The target is a cytochrome c domain-containing protein from Devosia elaeis.

Target sequence: MALALAAAMLPLHAVWPGAAAMAGEAPSQEVFDAAYNLGRSSFSSNCASCHGANGEGDAGPSLVGNALLAKVNVVTETIIHGYSYMPPFGDVLTDAQVAAIATYIRNSWGNEYGFVSPEDAEAAR

Starting nanobody (VHH), numbered sequentially rather than by an antibody scheme: DVQLQESGGGLVQAGGSLRLSCAASGSILSFSMVGWWRQAPGKEREFVARIWREENIALADSVKGRFTISIDSAENTLALQMNRLKPEDTAVYYCFALRRSSYWGQGTQVTVSS

Every structure described here, and every gain, loss or lack of effect, is a computational estimate rather than a measurement.

## Mutant 1: W52F/R100S

W52F/R100S underperforms the starting design in silico. The binder's Trp52, in CDR2, lies against target Pro87 and Phe89, while Arg100 in CDR3 only grazes target Ser49. Phenylalanine is still aromatic but offers less surface to those two rings, which may be the cost. However, the mutant cannot be placed reliably on the target, and the two changes cannot be separated.

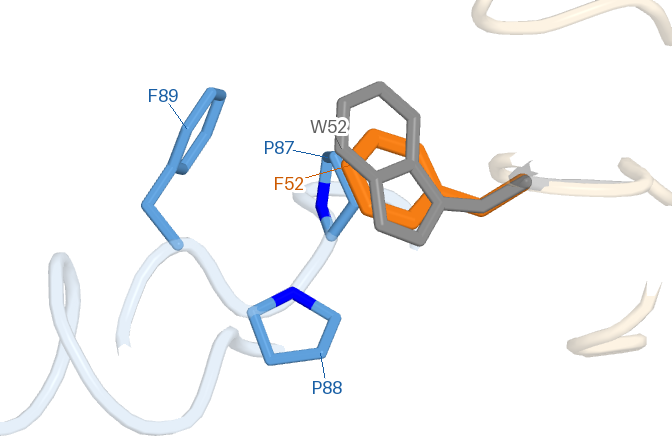
W52F, overlaid on the earlier pose near target Pro87, Pro88 and Phe89, with the old side chain gray, the new one orange and target residues blue. Each close-up shows one of several predicted models, with close polar atoms joined by dashes; the text goes by what most predictions agree on, which may be fewer bonds.

## Mutant 2: R50N

With R50N in CDR2, predicted affinity decreases sharply. The binder's Arg50 hydrogen-bonds to the backbone of target Tyr85 and rests against Tyr85 and Pro87. Arginine suits such a loop because its long stem can pack while its tip donates hydrogen bonds. Asparagine is probably too short to do both, though no dependable model of the complex confirms this.

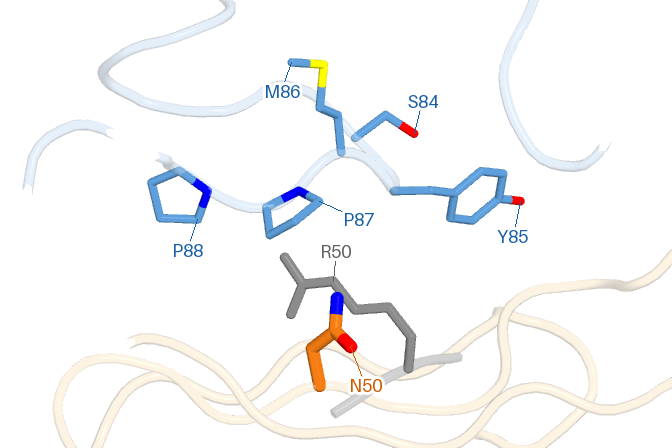
R50N beside the target loop from Ser84 to Pro88.

## Mutant 3: W52V

W52V is predicted to impair binding severely. It trades the broad indole that covers target Pro87 and Phe89 for a small, branched side chain, and no clear binding mode emerges. Proline rings stack well against aromatic faces, so the likely lesson is that hydrophobicity alone is insufficient here.

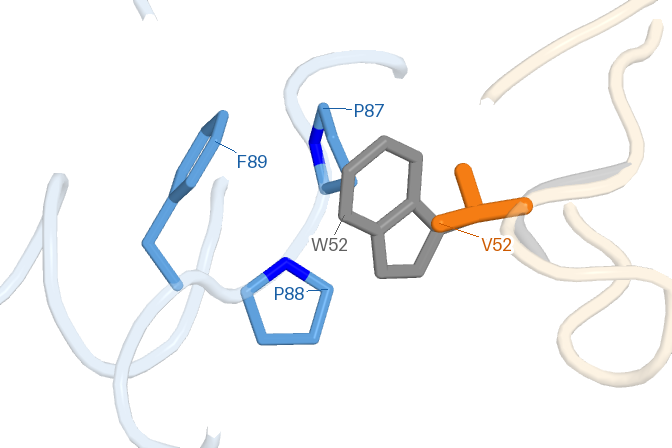
W52V, overlaid on the earlier pose, with target Pro87, Pro88 and Phe89.

## Mutant 4: R53W

The R53W mutant is expected to be a much weaker binder than the start. Arg53 of CDR2 makes only glancing contact with target Val92, so its contacts do not explain a loss this large. A rigid indole might fit poorly where a flexible, charged chain can turn toward solvent, but the mutant's placement is uncertain.

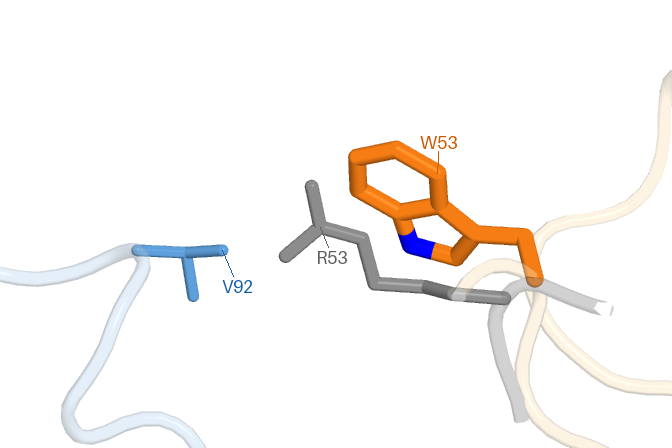
R53W near target Val92, overlaid on the earlier pose.

## Mutant 5: R50W/R53W

Predicted binding is far weaker for R50W/R53W, and the starting design remains the running best. Both CDR2 arginines are replaced, including the one bonded to the backbone of target Tyr85, and the complex is poorly defined. Since R53W is already very unfavorable alone, this mutant says little about tryptophan at position 50.

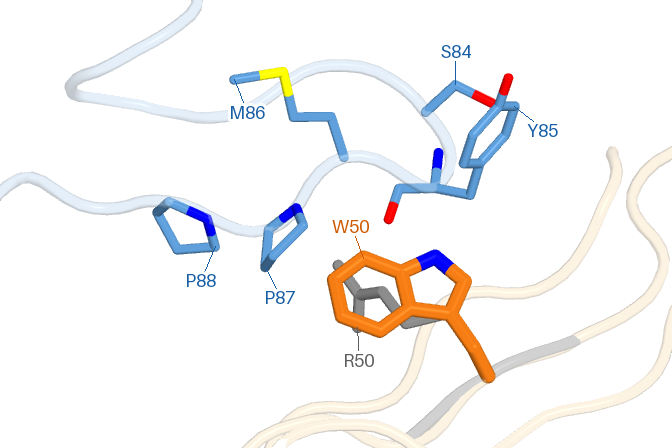
R50W, overlaid on the earlier pose, against target Ser84 through Pro88.

## Mutant 6: N56T/S101W

Predicted affinity decreases with N56T/S101W. Both binder positions are peripheral: Asn56 in CDR2 brushes target Pro88, and Ser101 in CDR3 brushes target Ser49. Branching at the first or bulk at the second could disturb its loop, but without a trustworthy structure or separate changes, neither can be singled out.

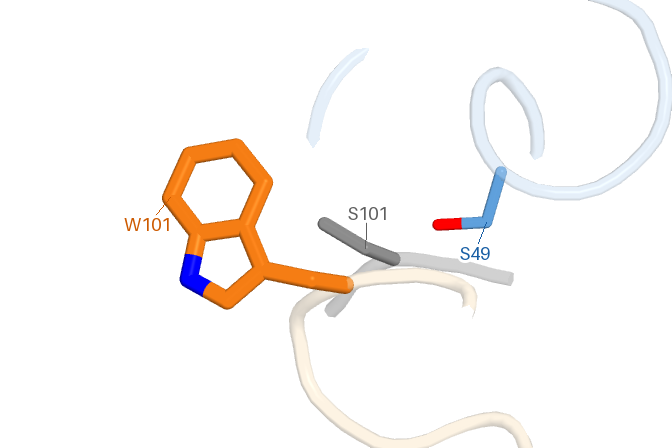
S101W next to target Ser49.

## Mutant 7: L98A/R100G

L98A/R100G, a pair of CDR3 changes, outperforms the starting design in silico. The binder's Leu98 sits against target Ser49 and Cys50, whereas Ala98 only just reaches Ser49. Gly100, like the arginine it replaces, hardly meets that serine.

The gains appear elsewhere in the binder: framework Trp37 now contacts target Ala59, Phe96 meets target Cys50, and Ser102 settles against target Ser49. Trimming CDR3 may let these residues sit closer to the target, although neither change can be credited alone. Both are carried forward in the new running best.

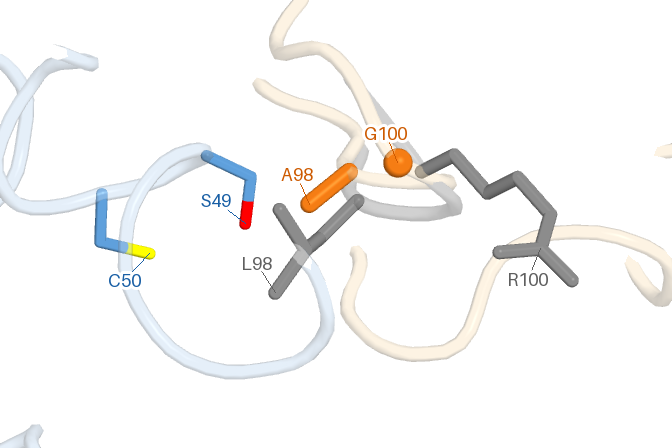
L98A and R100G with target Ser49 and Cys50.

## Mutant 8: W52F/G100S

W52F/G100S leaves predicted affinity essentially unchanged. The binder shifts, so that Phe52 contacts target Asn46, Phe89 and Val92, where Trp52 covers Pro87 and Phe89. Ser100 stays at the fringe of target Ser49.

In this arrangement, binder Met33 reaches target Phe89, and binder Trp37 gives up target Ala59 for contact with Pro87 and a hydrogen bond to the Tyr85 backbone. Binder Arg50 loses its own bond to that backbone, and framework Arg45 loses its salt bridge to target Asp58. Gains and losses appear to cancel, and the changes are not kept.

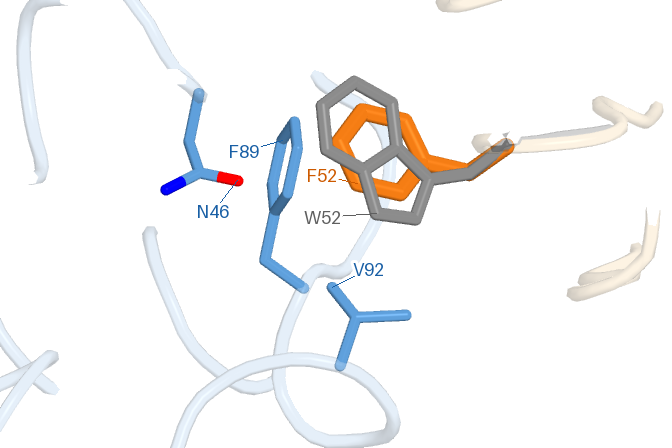
W52F with target Asn46, Phe89 and Val92, the old binder overlaid on the new pose.

## Mutant 9: F96I/S102E

F96I/S102E is predicted to impair binding greatly. In the running best, CDR3's Phe96 lies against target Cys50 and Ala59, and Ser102 hydrogen-bonds to target Asp58 and the Ser49 backbone. Isoleucine lacks the flat ring, and glutamate would bring a negative charge near Asp58. Either could account for the loss, but the new contacts cannot be assigned.

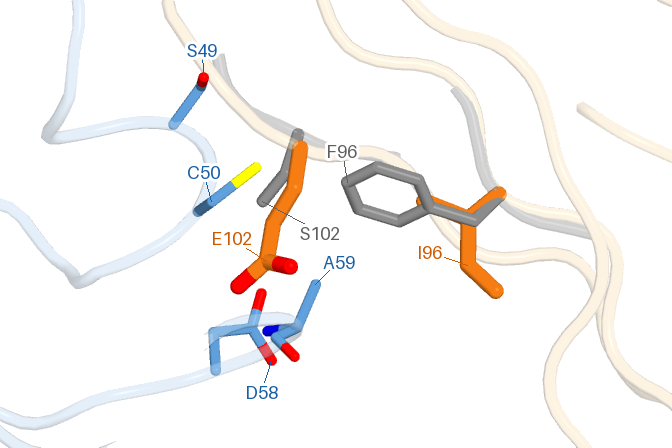
S102E and F96I, overlaid on the earlier pose, with target Ser49, Cys50, Asp58 and Ala59.

## Mutant 10: R53Y/A58L/F96E/A98N

In silico, R53Y/A58L/F96E/A98N underperforms the running best by a wide margin. Binder Arg53, Ala58 and Ala98 make only light contact with target Val92, Ser84 and Ser49, respectively. F96E is the most obvious chemical mismatch, putting a carboxylate where a ring meets nonpolar target Cys50 and Ala59. With four changes and no settled pose, that remains a suspicion.

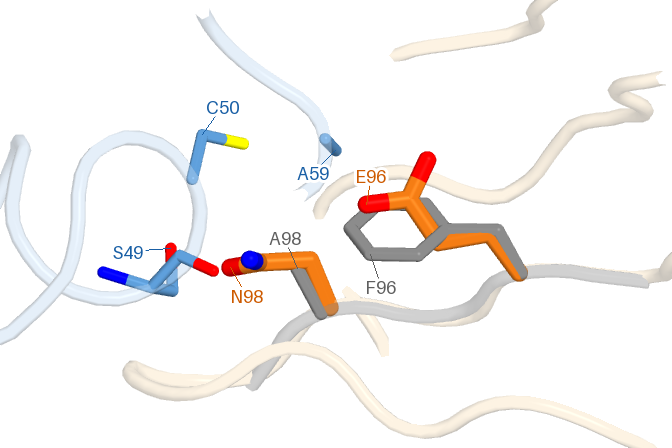
F96E and A98N, overlaid on the earlier pose, near target Ser49, Cys50 and Ala59.

## Mutant 11: W52F/E55G

For W52F/E55G, predicted binding is much weaker. The ring facing target Pro87 and Phe89 shrinks again, while binder Glu55 has no lasting target contact to lose. W52F is neutral alongside G100S, so ring size alone seems an incomplete explanation. Glycine might loosen a CDR2 loop that is already less well anchored, though the mutant's binding mode is unresolved.

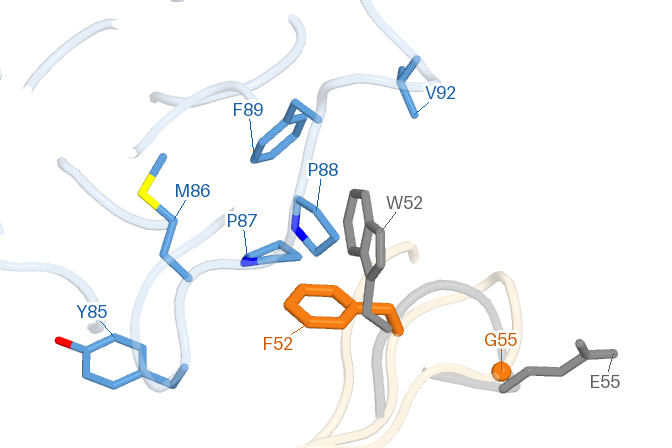
W52F and E55G, overlaid on the earlier pose, with target Tyr85 through Phe89 and Val92.

## Mutant 12: M33S/R50I/A58L/S101Y

Predicted affinity decreases steeply with M33S/R50I/A58L/S101Y. Met33 in CDR1 and Arg50 in CDR2 both lean on target Pro87. Serine offers less packing surface, and the isoleucine side chain cannot hydrogen-bond to target Tyr85. The other two changes add bulk near target Ser84 and Ser49. The result echoes R50N, but no reliable complex is obtained and any of the four may contribute.

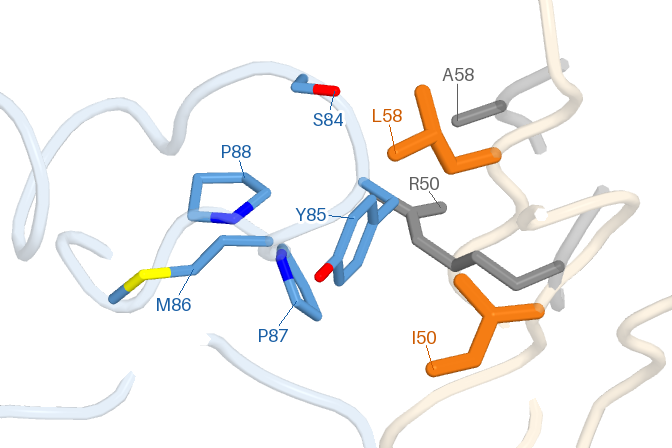
R50I and A58L beside target Ser84 through Pro88.

## Mutant 13: S30G/S32M/E54K/E55S

S30G/S32M/E54K/E55S is predicted to improve binding. None of these positions, two in CDR1 and two in CDR2, contacts the target consistently before or after. The one new interaction is a hydrogen bond from framework Trp37 to the backbone of target Ala59.

Direct contacts at the changed sites therefore do not explain the gain. Removing two glutamates and adding a lysine makes the binder more positive, which may suit this acidic target, and the loops may also settle differently. All four changes pass together into the running best.

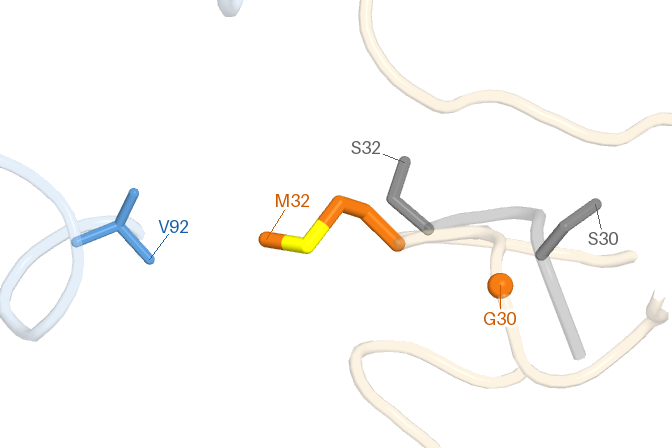
S32M and S30G, with target Val92.

## Mutant 14: R50K

R50K is expected to make a far weaker binder. Lysine keeps the positive charge, but it is shorter and lacks arginine's flat guanidinium group. Although its placement is uncertain, this single change suggests that bonding to the target's Tyr85 backbone while lying against Pro87 depends on arginine's reach and geometry, beyond its charge.

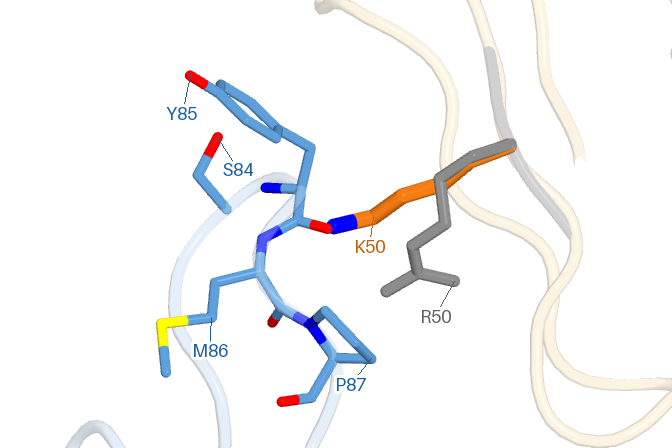
R50K, overlaid on the earlier pose, with target Ser84 through Pro87.

## Mutant 15: M32V/A58N

M32V/A58N heavily underperforms the running best in silico. Binder Met32 has no persistent target contact, and Ala58 only skims target Ser84 and Tyr85, so the old contacts offer little explanation and the new ones are undetermined. Valine could reshape CDR1, or asparagine could crowd the target loop.

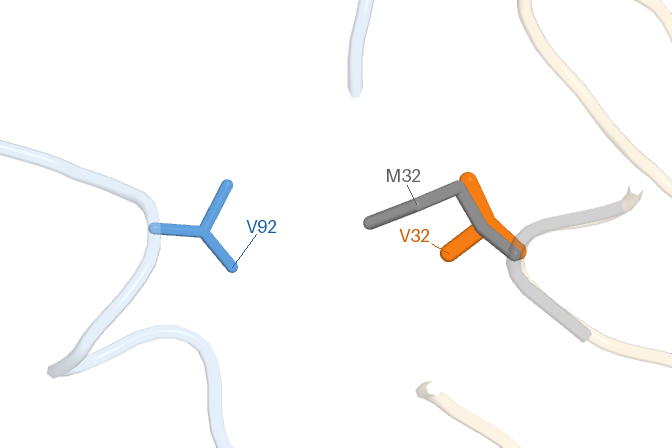
M32V, overlaid on the earlier pose, with target Val92.

## Mutant 16: S102G

Predicted affinity increases with S102G in CDR3. In the running best, Ser102 presses against target Ser49 and hydrogen-bonds to its backbone, whereas Gly102 keeps only a faint contact with it. Losing interactions does not itself explain a gain. Perhaps glycine's small size and backbone freedom relieve crowding or strain, outweighing the hydrogen bond. This mutant becomes the running best.

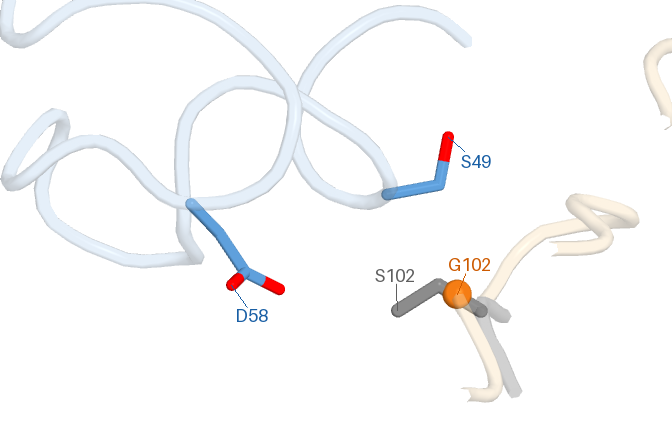
S102G near target Ser49 and Asp58.

## Mutant 17: R50H/R53G/F96Y/G100S

With R50H/R53G/F96Y/G100S, predicted binding is far weaker. Histidine probably cannot match Arg50's reach to target Tyr85, and R53G removes a side chain that by now rests on target Val92. Tyr96 adds a hydroxyl to the ring facing target Cys50 and Ala59, while Ser100 adds a side chain near target Ser44, Ser45 and Ser49. No convincing pose emerges, and the loss cannot be divided among the changes.

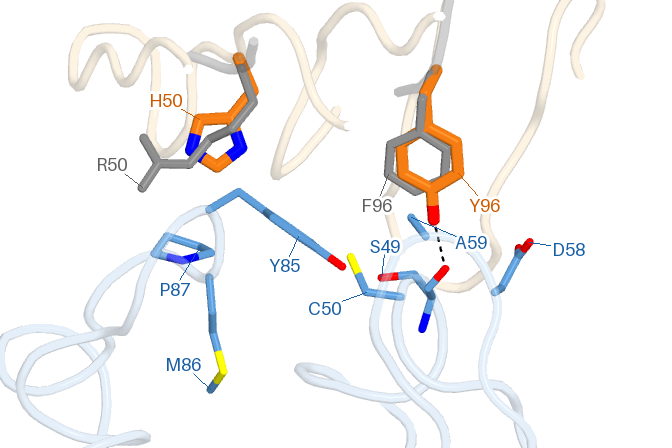
F96Y and R50H, overlaid on the earlier pose, with target residues including Cys50, Ala59, Tyr85 and Pro87.

## The overall best design

Mutant 16 is the overall best, combining L98A/R100G, S30G/S32M/E54K/E55S and S102G. Its predicted binding is far stronger than that of the start, and its interface is modelled with confidence.

Final sequence: DVQLQESGGGLVQAGGSLRLSCAASGSILGFMMVGWWRQAPGKEREFVARIWRKSNIALADSVKGRFTISIDSAENTLALQMNRLKPEDTAVYYCFAARGSGYWGQGTQVTVSS

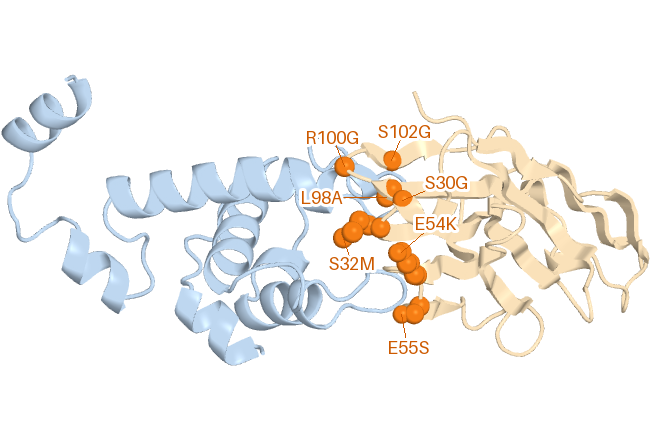
The whole final complex, with the target pale blue, the binder pale orange and the side chains that differ from the start as orange spheres.

## What the predictions favor

Along the target stretch from Tyr85 to Val92, the predictions favor long and aromatic binder side chains. Arg50 bonds to the Tyr85 backbone and contacts Pro87, while Trp52 covers Pro87, Pro88 and Phe89 and bonds to the Pro88 backbone. Around them, binder Phe47 meets Tyr85, Arg53 meets Val92, and Met33 spans Pro87 and Cys50.

Around target Asp58 and Ala59, the framework does much of the work. Binder Arg45 forms a salt bridge with Asp58, and Trp104 hydrogen-bonds to Asp58 while contacting both residues. Trp37 bonds to the Ala59 backbone and lies against Ala59 and Tyr85, and CDR3's Phe96 links Ala59 with Cys50. The framework roles rest on the models alone, since those positions are never varied, and Phe96 is replaced only alongside other changes.

Facing the target helix at Ser49, small residues are favored: alanine at binder position 98 together with glycine at 100, and glycine at 102. A less acidic CDR2 may also help, though that evidence comes from a group of changes.

The predictions argue against replacing Arg50, even with lysine, and against valine at 52 or tryptophan at 53. More tentatively, they disfavor replacing Phe96, enlarging binder Ala58 or Ser101, and placing an acidic side chain at 102.